A nanobody against a STAS domain-containing protein from Gallaecimonas

A tryptophan on one of the target's helices was the most distinctive residue of the site, offering a broad ring among small hydrophobic side chains and scattered charges. The target was a STAS domain-containing protein from Gallaecimonas, possibly just one domain of it, and the binder was a nanobody of 112 residues. All structures and binding effects described here were inferred by computation, not observed.

The target sequence: MSLDIRWQSPELQLAGTLDRNTVPGLWQRRASFVGLKTLAVNGLDKVDTAGLAVLLDLCERYPEVRVTGASERLKKLAELGDLEDILPIEHS

The starting nanobody: EVQLVESGGGLVQAGGSLRLSCVASGINASLLIVAWYRQPPGNERDWVATIINTRTLYADSVKGRFTVSRDNAKNTLYLQMNSLEPEDTATYYCWDLSNNIWGQGTLVTVSS

Backbone model:
């Protein structure tokens, strides 16, 4: 169970598991993504509500960001939480 | 060196209310992303509610009955539980994302 974080400005790529066990590592780096425009999450196999919370924090911190590659699970979590207006998912 | 201490649990009749507190202490005790979880007897820990900055998220089973809030001046997270049901019986824990730590838990028992 691991999270791969790849920062290549202005794109942040997340892969693997984003849950309560892996989010602390991403949280500690949350201010380091200066200029973030694209949050690419197509590599996430697992996301829970802790993961969603950190994604929301990043989107509020970097208001120009768009979320790409969102899984159906992530879209469902955002819909169920009525969070689509603050999680800027980019559709294909 | 960050610690979380839950309190406010106890025995309550169905339909009643309780307010739980989670007090954070120590250096770097923020509470920007914090959550309540609960562990029913003999079961795994289930998510209840999360605060992220100014937003709140709730499990479907508690929406409309539970309200989470935060008092930053006191470094305290609250869980107001109304319309309690026997199925809400559990040990309630708070979790702080920044330090990846749990409190010790506070037991809530709801009798019918």
């Amino acid at each position: 169970m691991s999270l791969d974080i790849r920062w290549q400005s202005p794109e942040l790529q997340l892969a693997g598991t984003l849950d309560r066990n892996t989010v602390p590592g991403l949280w500690q780096r949350r201010a380091s993504f200066v200029g973030l425009k694209t949050l690419a999450v197509n590599g996430l196999d697992k996301v829970d509500t802790a993961g969603l919370a950190v994604l929301l924090d990043l989107c509020e911190r970097y208001p120009e960001v768009r979320v790409t590659g969102a899984s159906e699970r992530l879209k469902k979590l955002a819909e169920l939480g009525d969070l689509e207006d603050i999680l800027p998912i980019e559709h294909s | 060196e960050v610690q979380l201490v839950e309190s406010g649990g106890g025995l309550v009749q169905a339909g009643g209310s309780l307010r739980l507190s989670c007090v954070a202490s120590g250096i770097n005790a923020s509470l920007l992303i914090v959550a309540w979880y609960r562990q029913p007897p003999g079961n795994e820990r289930d998510w209840v509610a999360t605060i992220i900055n100014t937003r709140t998220l709730y499990a479907d089973s508690v929406k409309g009955r539970f309200t989470v809030s935060r008092d930053n001046a006191k470094n305290t997270l609250y869980l107001q539980m109304n319309s309690l049901e026997p199925e809400d019986t559990a040990t309630y824990y708070c979790w702080d994302l920044s330090n990846n730590i749990w409190g010790q838990g506070t037991l809530v028992t709801v009798s019918s």

Numbering runs sequentially along each chain, without an antibody scheme. At the start, that tryptophan, W27, met the binder's L32 and I33 in CDR1 and L97 and S98 in CDR3. CDR2 lay against target residues from A53 to E60 and reached L83 and I86, while the framework touched target R20, T49 and L80. A script chose the replacements, and each variant was compared with its parent, the best design up to then.

The first replacement was L to I at position 57, in CDR2, and the modelled interface improved. Leucine had touched only target L83, whereas isoleucine also reached T49 and G81. Branching nearer the backbone may have suited this patch. Binder T50 gained a hydrogen bond to target T49, and binder R55 one to the backbone of target D82, though some packing was lost elsewhere. This variant became the parent.

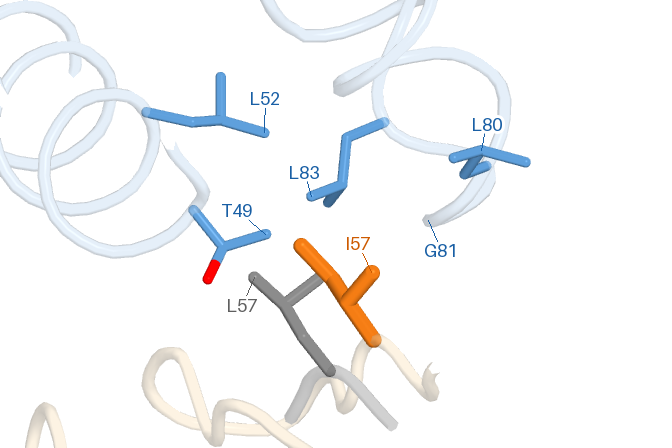
L to I at position 57 beside target T49, G81 and L83, with the old side chain gray, the new one orange and target residues blue. Only one of the repeated predictions is pictured each time, with dashes for its possible hydrogen bonds; the description keeps to bonds found in a majority of the models.

Next came I to A at position 33, in CDR1, with I to M at position 57. The modelled interface deteriorated. Alanine kept target W27 but lost A53, and methionine held target L83 while trading T49 and G81 for L52. The binder shifted, and its hydrogen bonds to target T49 disappeared. Either replacement could have been responsible, and neither was kept.

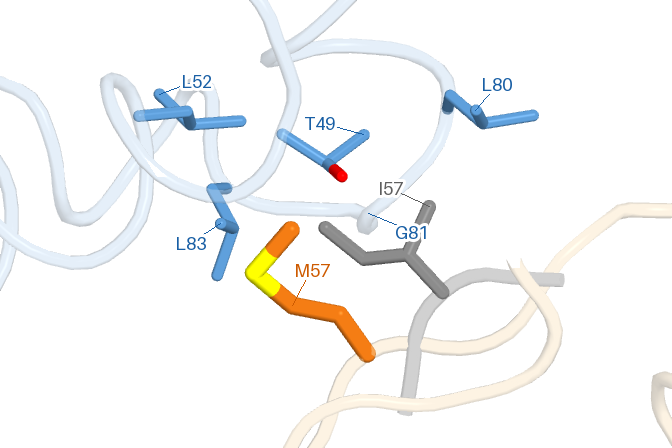
I to M at position 57, with target T49, L52, G81 and L83.

With W to E at position 95, in CDR3, the modelled interface deteriorated sharply. The tryptophan had rested against target R20 and A50, and without it the binder could not be placed reliably. Glutamate might seem a natural partner for arginine, but in this parent it apparently could not stand in for the ring.

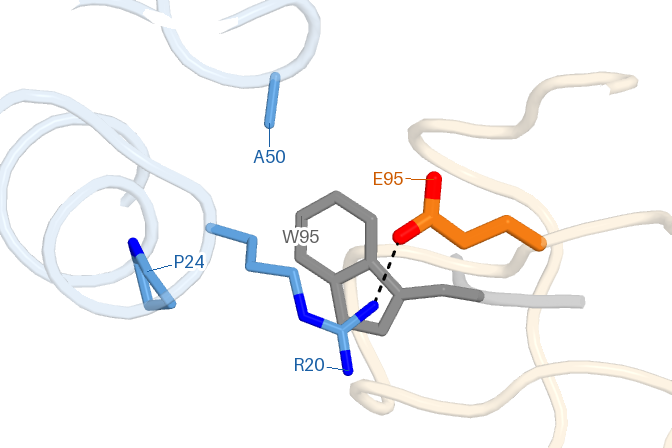
W to E at position 95, near target R20, P24 and A50.

I to V at position 52, in CDR2, also brought a large deterioration in the model. Isoleucine had covered target A53 and L56, while valine, one carbon shorter, reached only A53. Binder R55 also lost its links to target D82 and D85. In this arrangement, the extra reach seemed to matter.

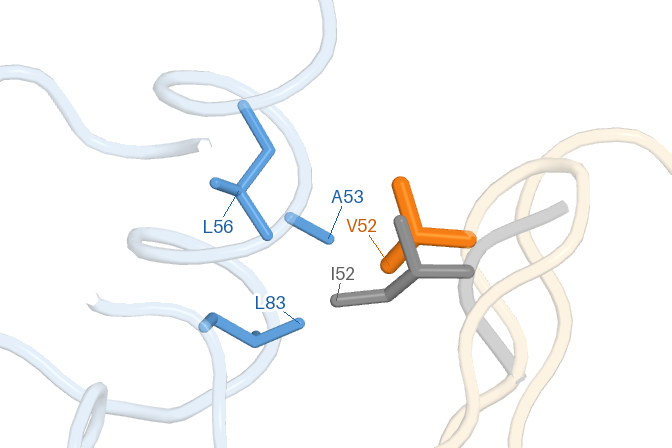
I to V at position 52, with target A53, L56 and L83.

After S to N at position 98, in CDR3, the modelled interface deteriorated severely. Serine had sat against target W27, and the asparagine variant had no dependable binding position. There may have been too little room beside the ring for an amide.

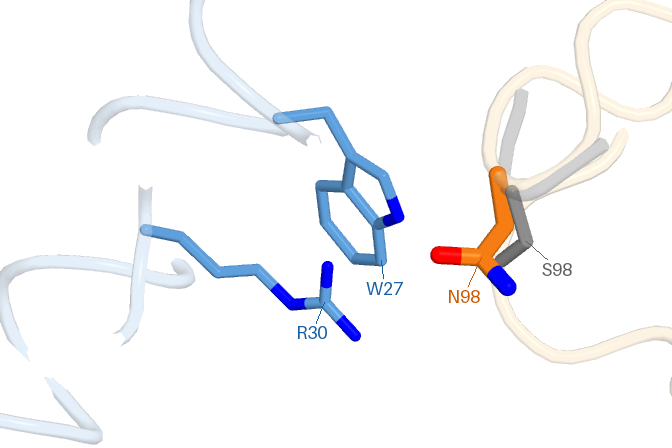
S to N at position 98, laid onto the parent's pose near target W27 and R30.

R to V at position 55 was combined with I to N at position 57, both in CDR2, and the modelled interface deteriorated greatly. The arginine had bonded to the backbone of target D82, touched L83 and formed a salt bridge with D85. Valine could supply neither polar interaction, and asparagine put a polar group where isoleucine had packed. No convincing complex emerged, and the two effects could not be separated.

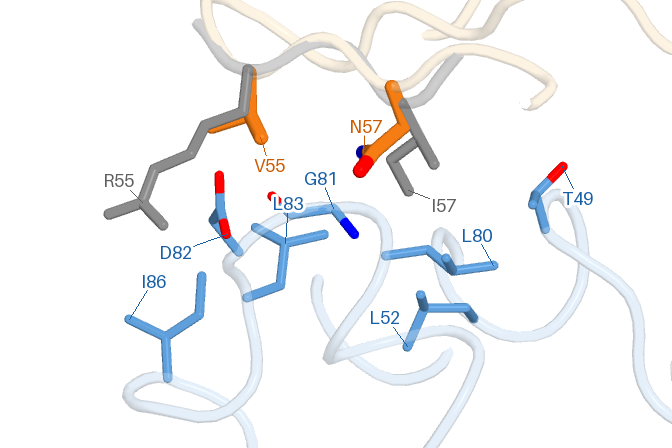
R to V at position 55 and I to N at position 57, laid onto the parent's pose near target T49, D82 and L83.

L to D at position 32, in CDR1, together with S to A at position 98, improved the modelled interface. Neither residue at 32 touched the target consistently. Alanine lay against target W27 as serine had, and binder L97 gained contact with target A50. These small differences did not clearly explain the gain, and both replacements went forward.

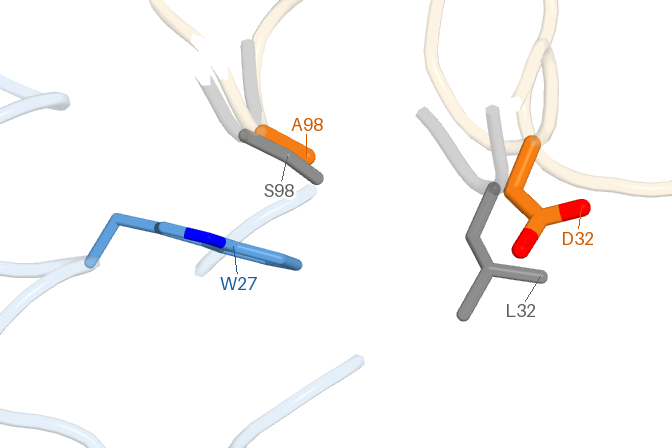
L to D at position 32 and S to A at position 98, with target W27.

Another variant carried R to Y at position 55 and I to H at position 57. Its modelled interface deteriorated badly. In the parent, the arginine had met target D82 and L83, and the isoleucine target T49, L80 and G81. Two rigid rings may have fitted poorly there, but the binder's placement was too uncertain to tell.

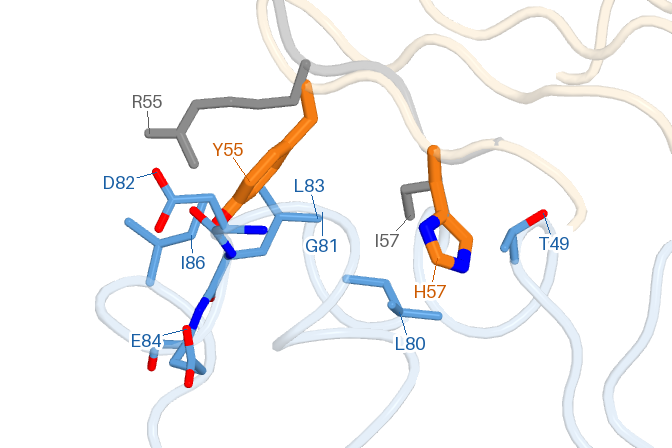
R to Y at position 55 and I to H at position 57, laid onto the parent's pose near target T49 and L80 through E84.

Then I to V at position 52 and W to E at position 95 were made together, and the modelled interface improved. The binder settled into a different position, where valine touched target W27, A53 and L56, in place of isoleucine's L52, A53 and L56. Glutamate only grazed target R20. Binder D32 now met target W27, binder N53 hydrogen-bonded to target D57, and binder R55 left target D82 for a salt bridge with E60.

Each replacement had been very damaging alone, although in a parent without binder D32 and A98. Perhaps two smaller side chains allowed a fit that one did not, or perhaps the changed background mattered. The pair was carried forward.

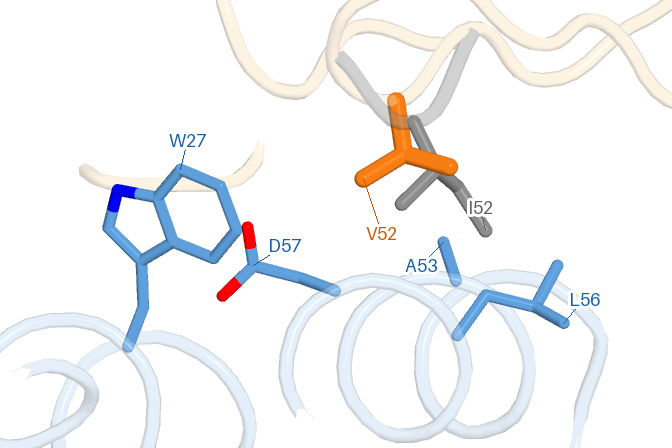
I to V at position 52, with the old binder laid onto the new pose, near target W27, A53, L56 and D57.

N to G at position 28, in CDR1, left the modelled interface essentially unchanged. Neither residue made lasting contact with the target, and the parent was retained.

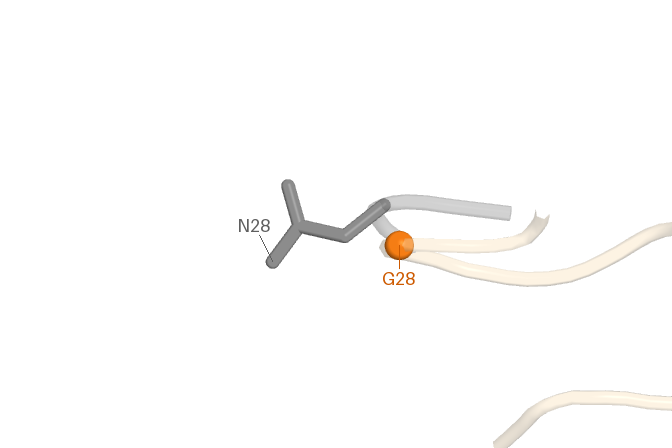
N to G at position 28, with no target residue close enough to draw.

When I to V at position 33 accompanied V to I at position 52, the modelled interface deteriorated steeply. Both parental side chains had packed against target W27 and A53, and the variant could not be placed with confidence. Moving one carbon between them preserved their total bulk, so its distribution probably mattered.

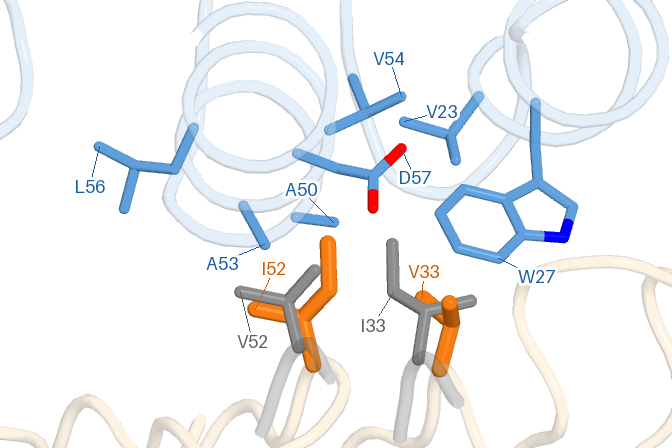
I to V at position 33 and V to I at position 52, around target W27, A53, V54 and L56.

L to I at position 97 with A to R at position 98, both in CDR3, produced a major deterioration of the modelled interface. Leucine had touched target A50 and alanine target W27, and no reliable arrangement survived. Crowding by arginine would fit the asparagine result at 98, though the isoleucine may have contributed.

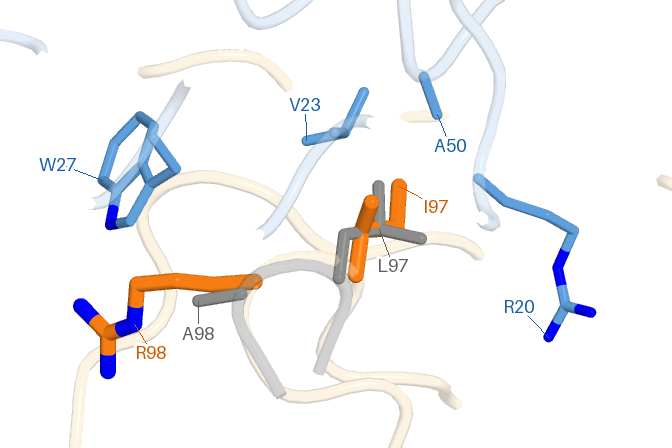
L to I at position 97 and A to R at position 98, with target R20, V23, W27 and A50.

With A to S at position 98 alone, the modelled interface held about steady. Both residues lay against target W27, suggesting that small size counted for more than the presence of a hydroxyl. Alanine stayed in the parent.

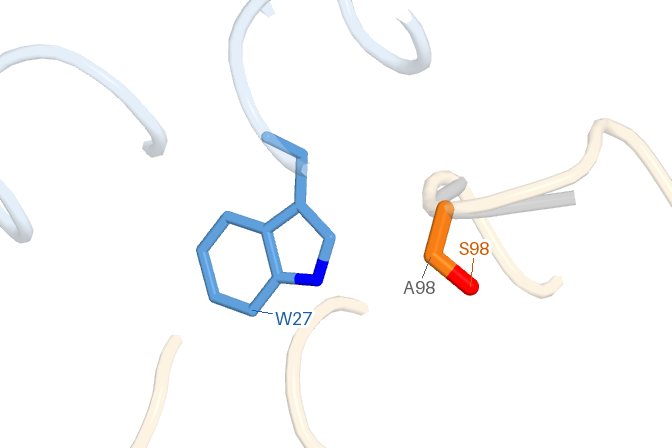
A to S at position 98, beside target W27.

N to G at position 53, in CDR2, was paired with E to W at position 95, and the modelled interface deteriorated drastically. Glycine removed the side chain that had hydrogen-bonded to target D57, while tryptophan restored bulk near target R20, which the shifted binder may no longer have accommodated. No trustworthy complex remained to distinguish these explanations.

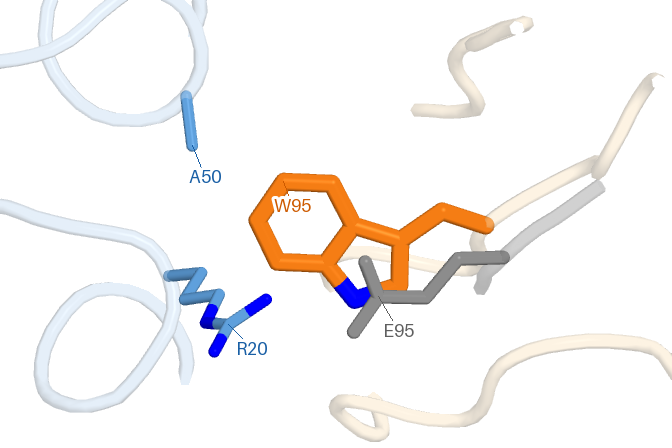
E to W at position 95, near target R20 and A50.

For D to L at position 32 with I to V at position 33, the deterioration of the modelled interface was again large. Both new residues still touched target W27, but valine lost A53. Binder V52 also lost target L56, and binder I57 lost target L52. Every shortening at 33 had now accompanied a decline, which suggested that its reach was useful, although it was never changed alone.

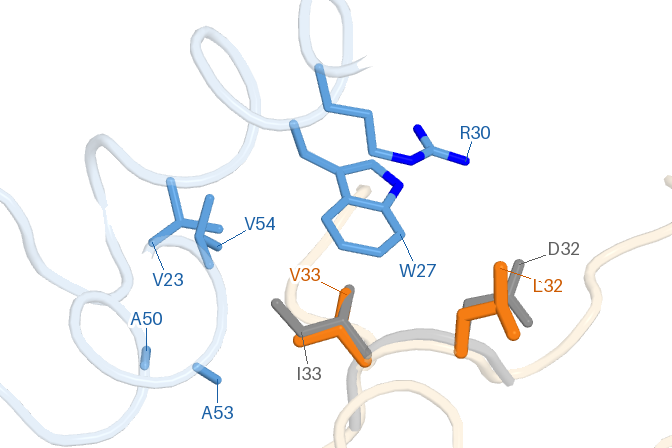
D to L at position 32 and I to V at position 33, with target W27, R30, A53 and V54.

V to M at position 52 and N to E at position 53 together made the modelled interface deteriorate. Methionine kept target A53 and L56 but exchanged W27 for D57. Glutamate touched target W27 and formed salt bridges with R30 and R61, yet it placed a negative charge near target D57, formerly a hydrogen-bond partner. That repulsion, or weaker packing by binder D32, I33 and I57, may have outweighed the new contacts.

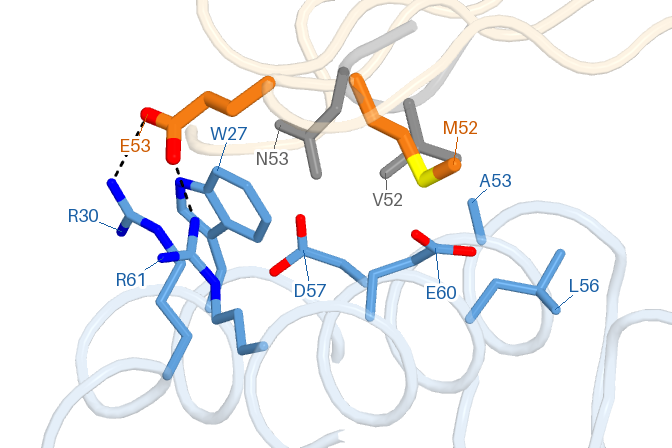
V to M at position 52 and N to E at position 53, with target W27, R30, D57 and R61.

V to A at position 34, in CDR1, came with E to G at position 95, and the modelled interface improved. Neither new residue touched the target steadily, and glutamate's faint contact with target R20 was gone. Binder N100 switched its hydrogen bond from the backbone of target R20 to N21, while binder R45 came close to R20, a like charge. The contacts left the gain largely unexplained, though smaller side chains may have let the loops settle. This became the parent.

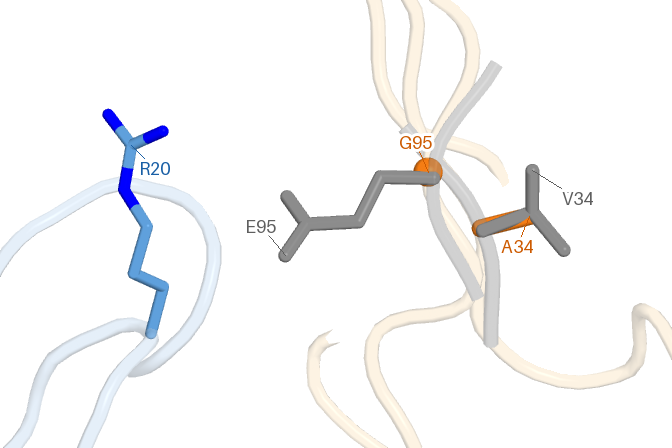
V to A at position 34 and E to G at position 95, with target R20.

L to I at position 97, now by itself, caused the modelled interface to deteriorate. Isoleucine kept leucine's contact with target A50 and added V23, so lost contacts were not the explanation. Its branching may have suited the loop less well, and leucine was retained.

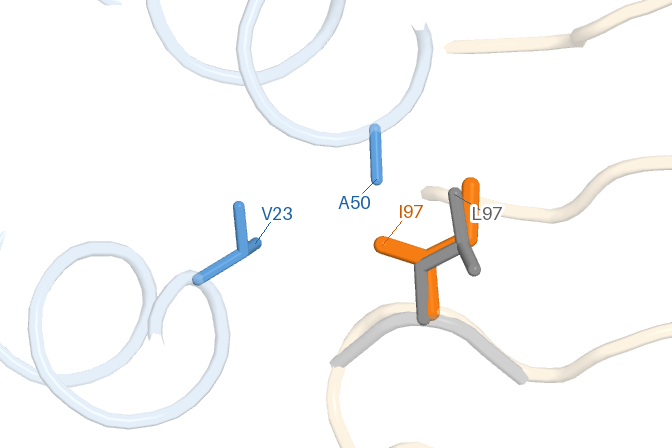
L to I at position 97, with target V23 and A50.

The best design overall was therefore the variant that introduced A34 and G95, which also carried D32, V52, I57 and A98. Its predicted interface was confidently placed and greatly improved over the start.

Its sequence: EVQLVESGGGLVQAGGSLRLSCVASGINASLDIAAWYRQPPGNERDWVATIVNTRTIYADSVKGRFTVSRDNAKNTLYLQMNSLEPEDTATYYCGDLANNIWGQGTLVTVSS

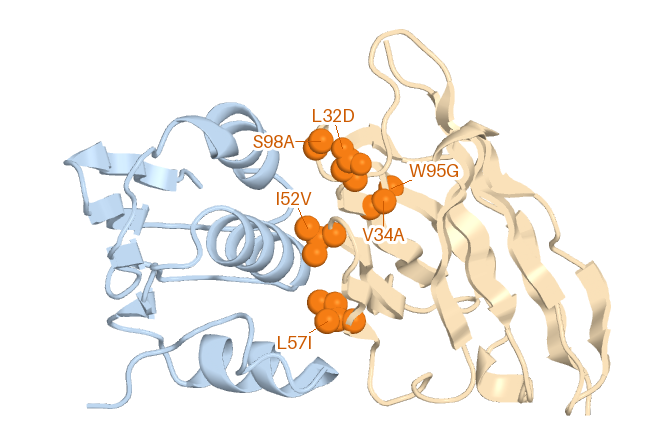
The final complex, with the target pale blue, the binder pale orange and side chains that differ from the start as orange spheres.

For this target, the predictions favored compact packing around W27 and the helix bearing A53 and L56. On the binder, that meant isoleucine at 33, valine at 52 in the shifted arrangement, and alanine or serine at 98, with D32 also against the ring. They favored leucine at 97 against target A50, and isoleucine at 57 against target L52 and L83. Around this core, binder N53 bonded to target D57 and binder R55 paired with target E60, while framework W47, K63 and W102 met target T49, L80 and R20, respectively.

The predictions argued against larger side chains at 98 and isoleucine at 97. Less directly, since those replacements came in pairs, they argued against shortening 33, putting an acid at 53, or giving up R55 and I57. Positions 52 and 95 were best considered together: the predictions favored isoleucine and tryptophan in the early arrangement, but valine and glycine, alongside A34, in the later one.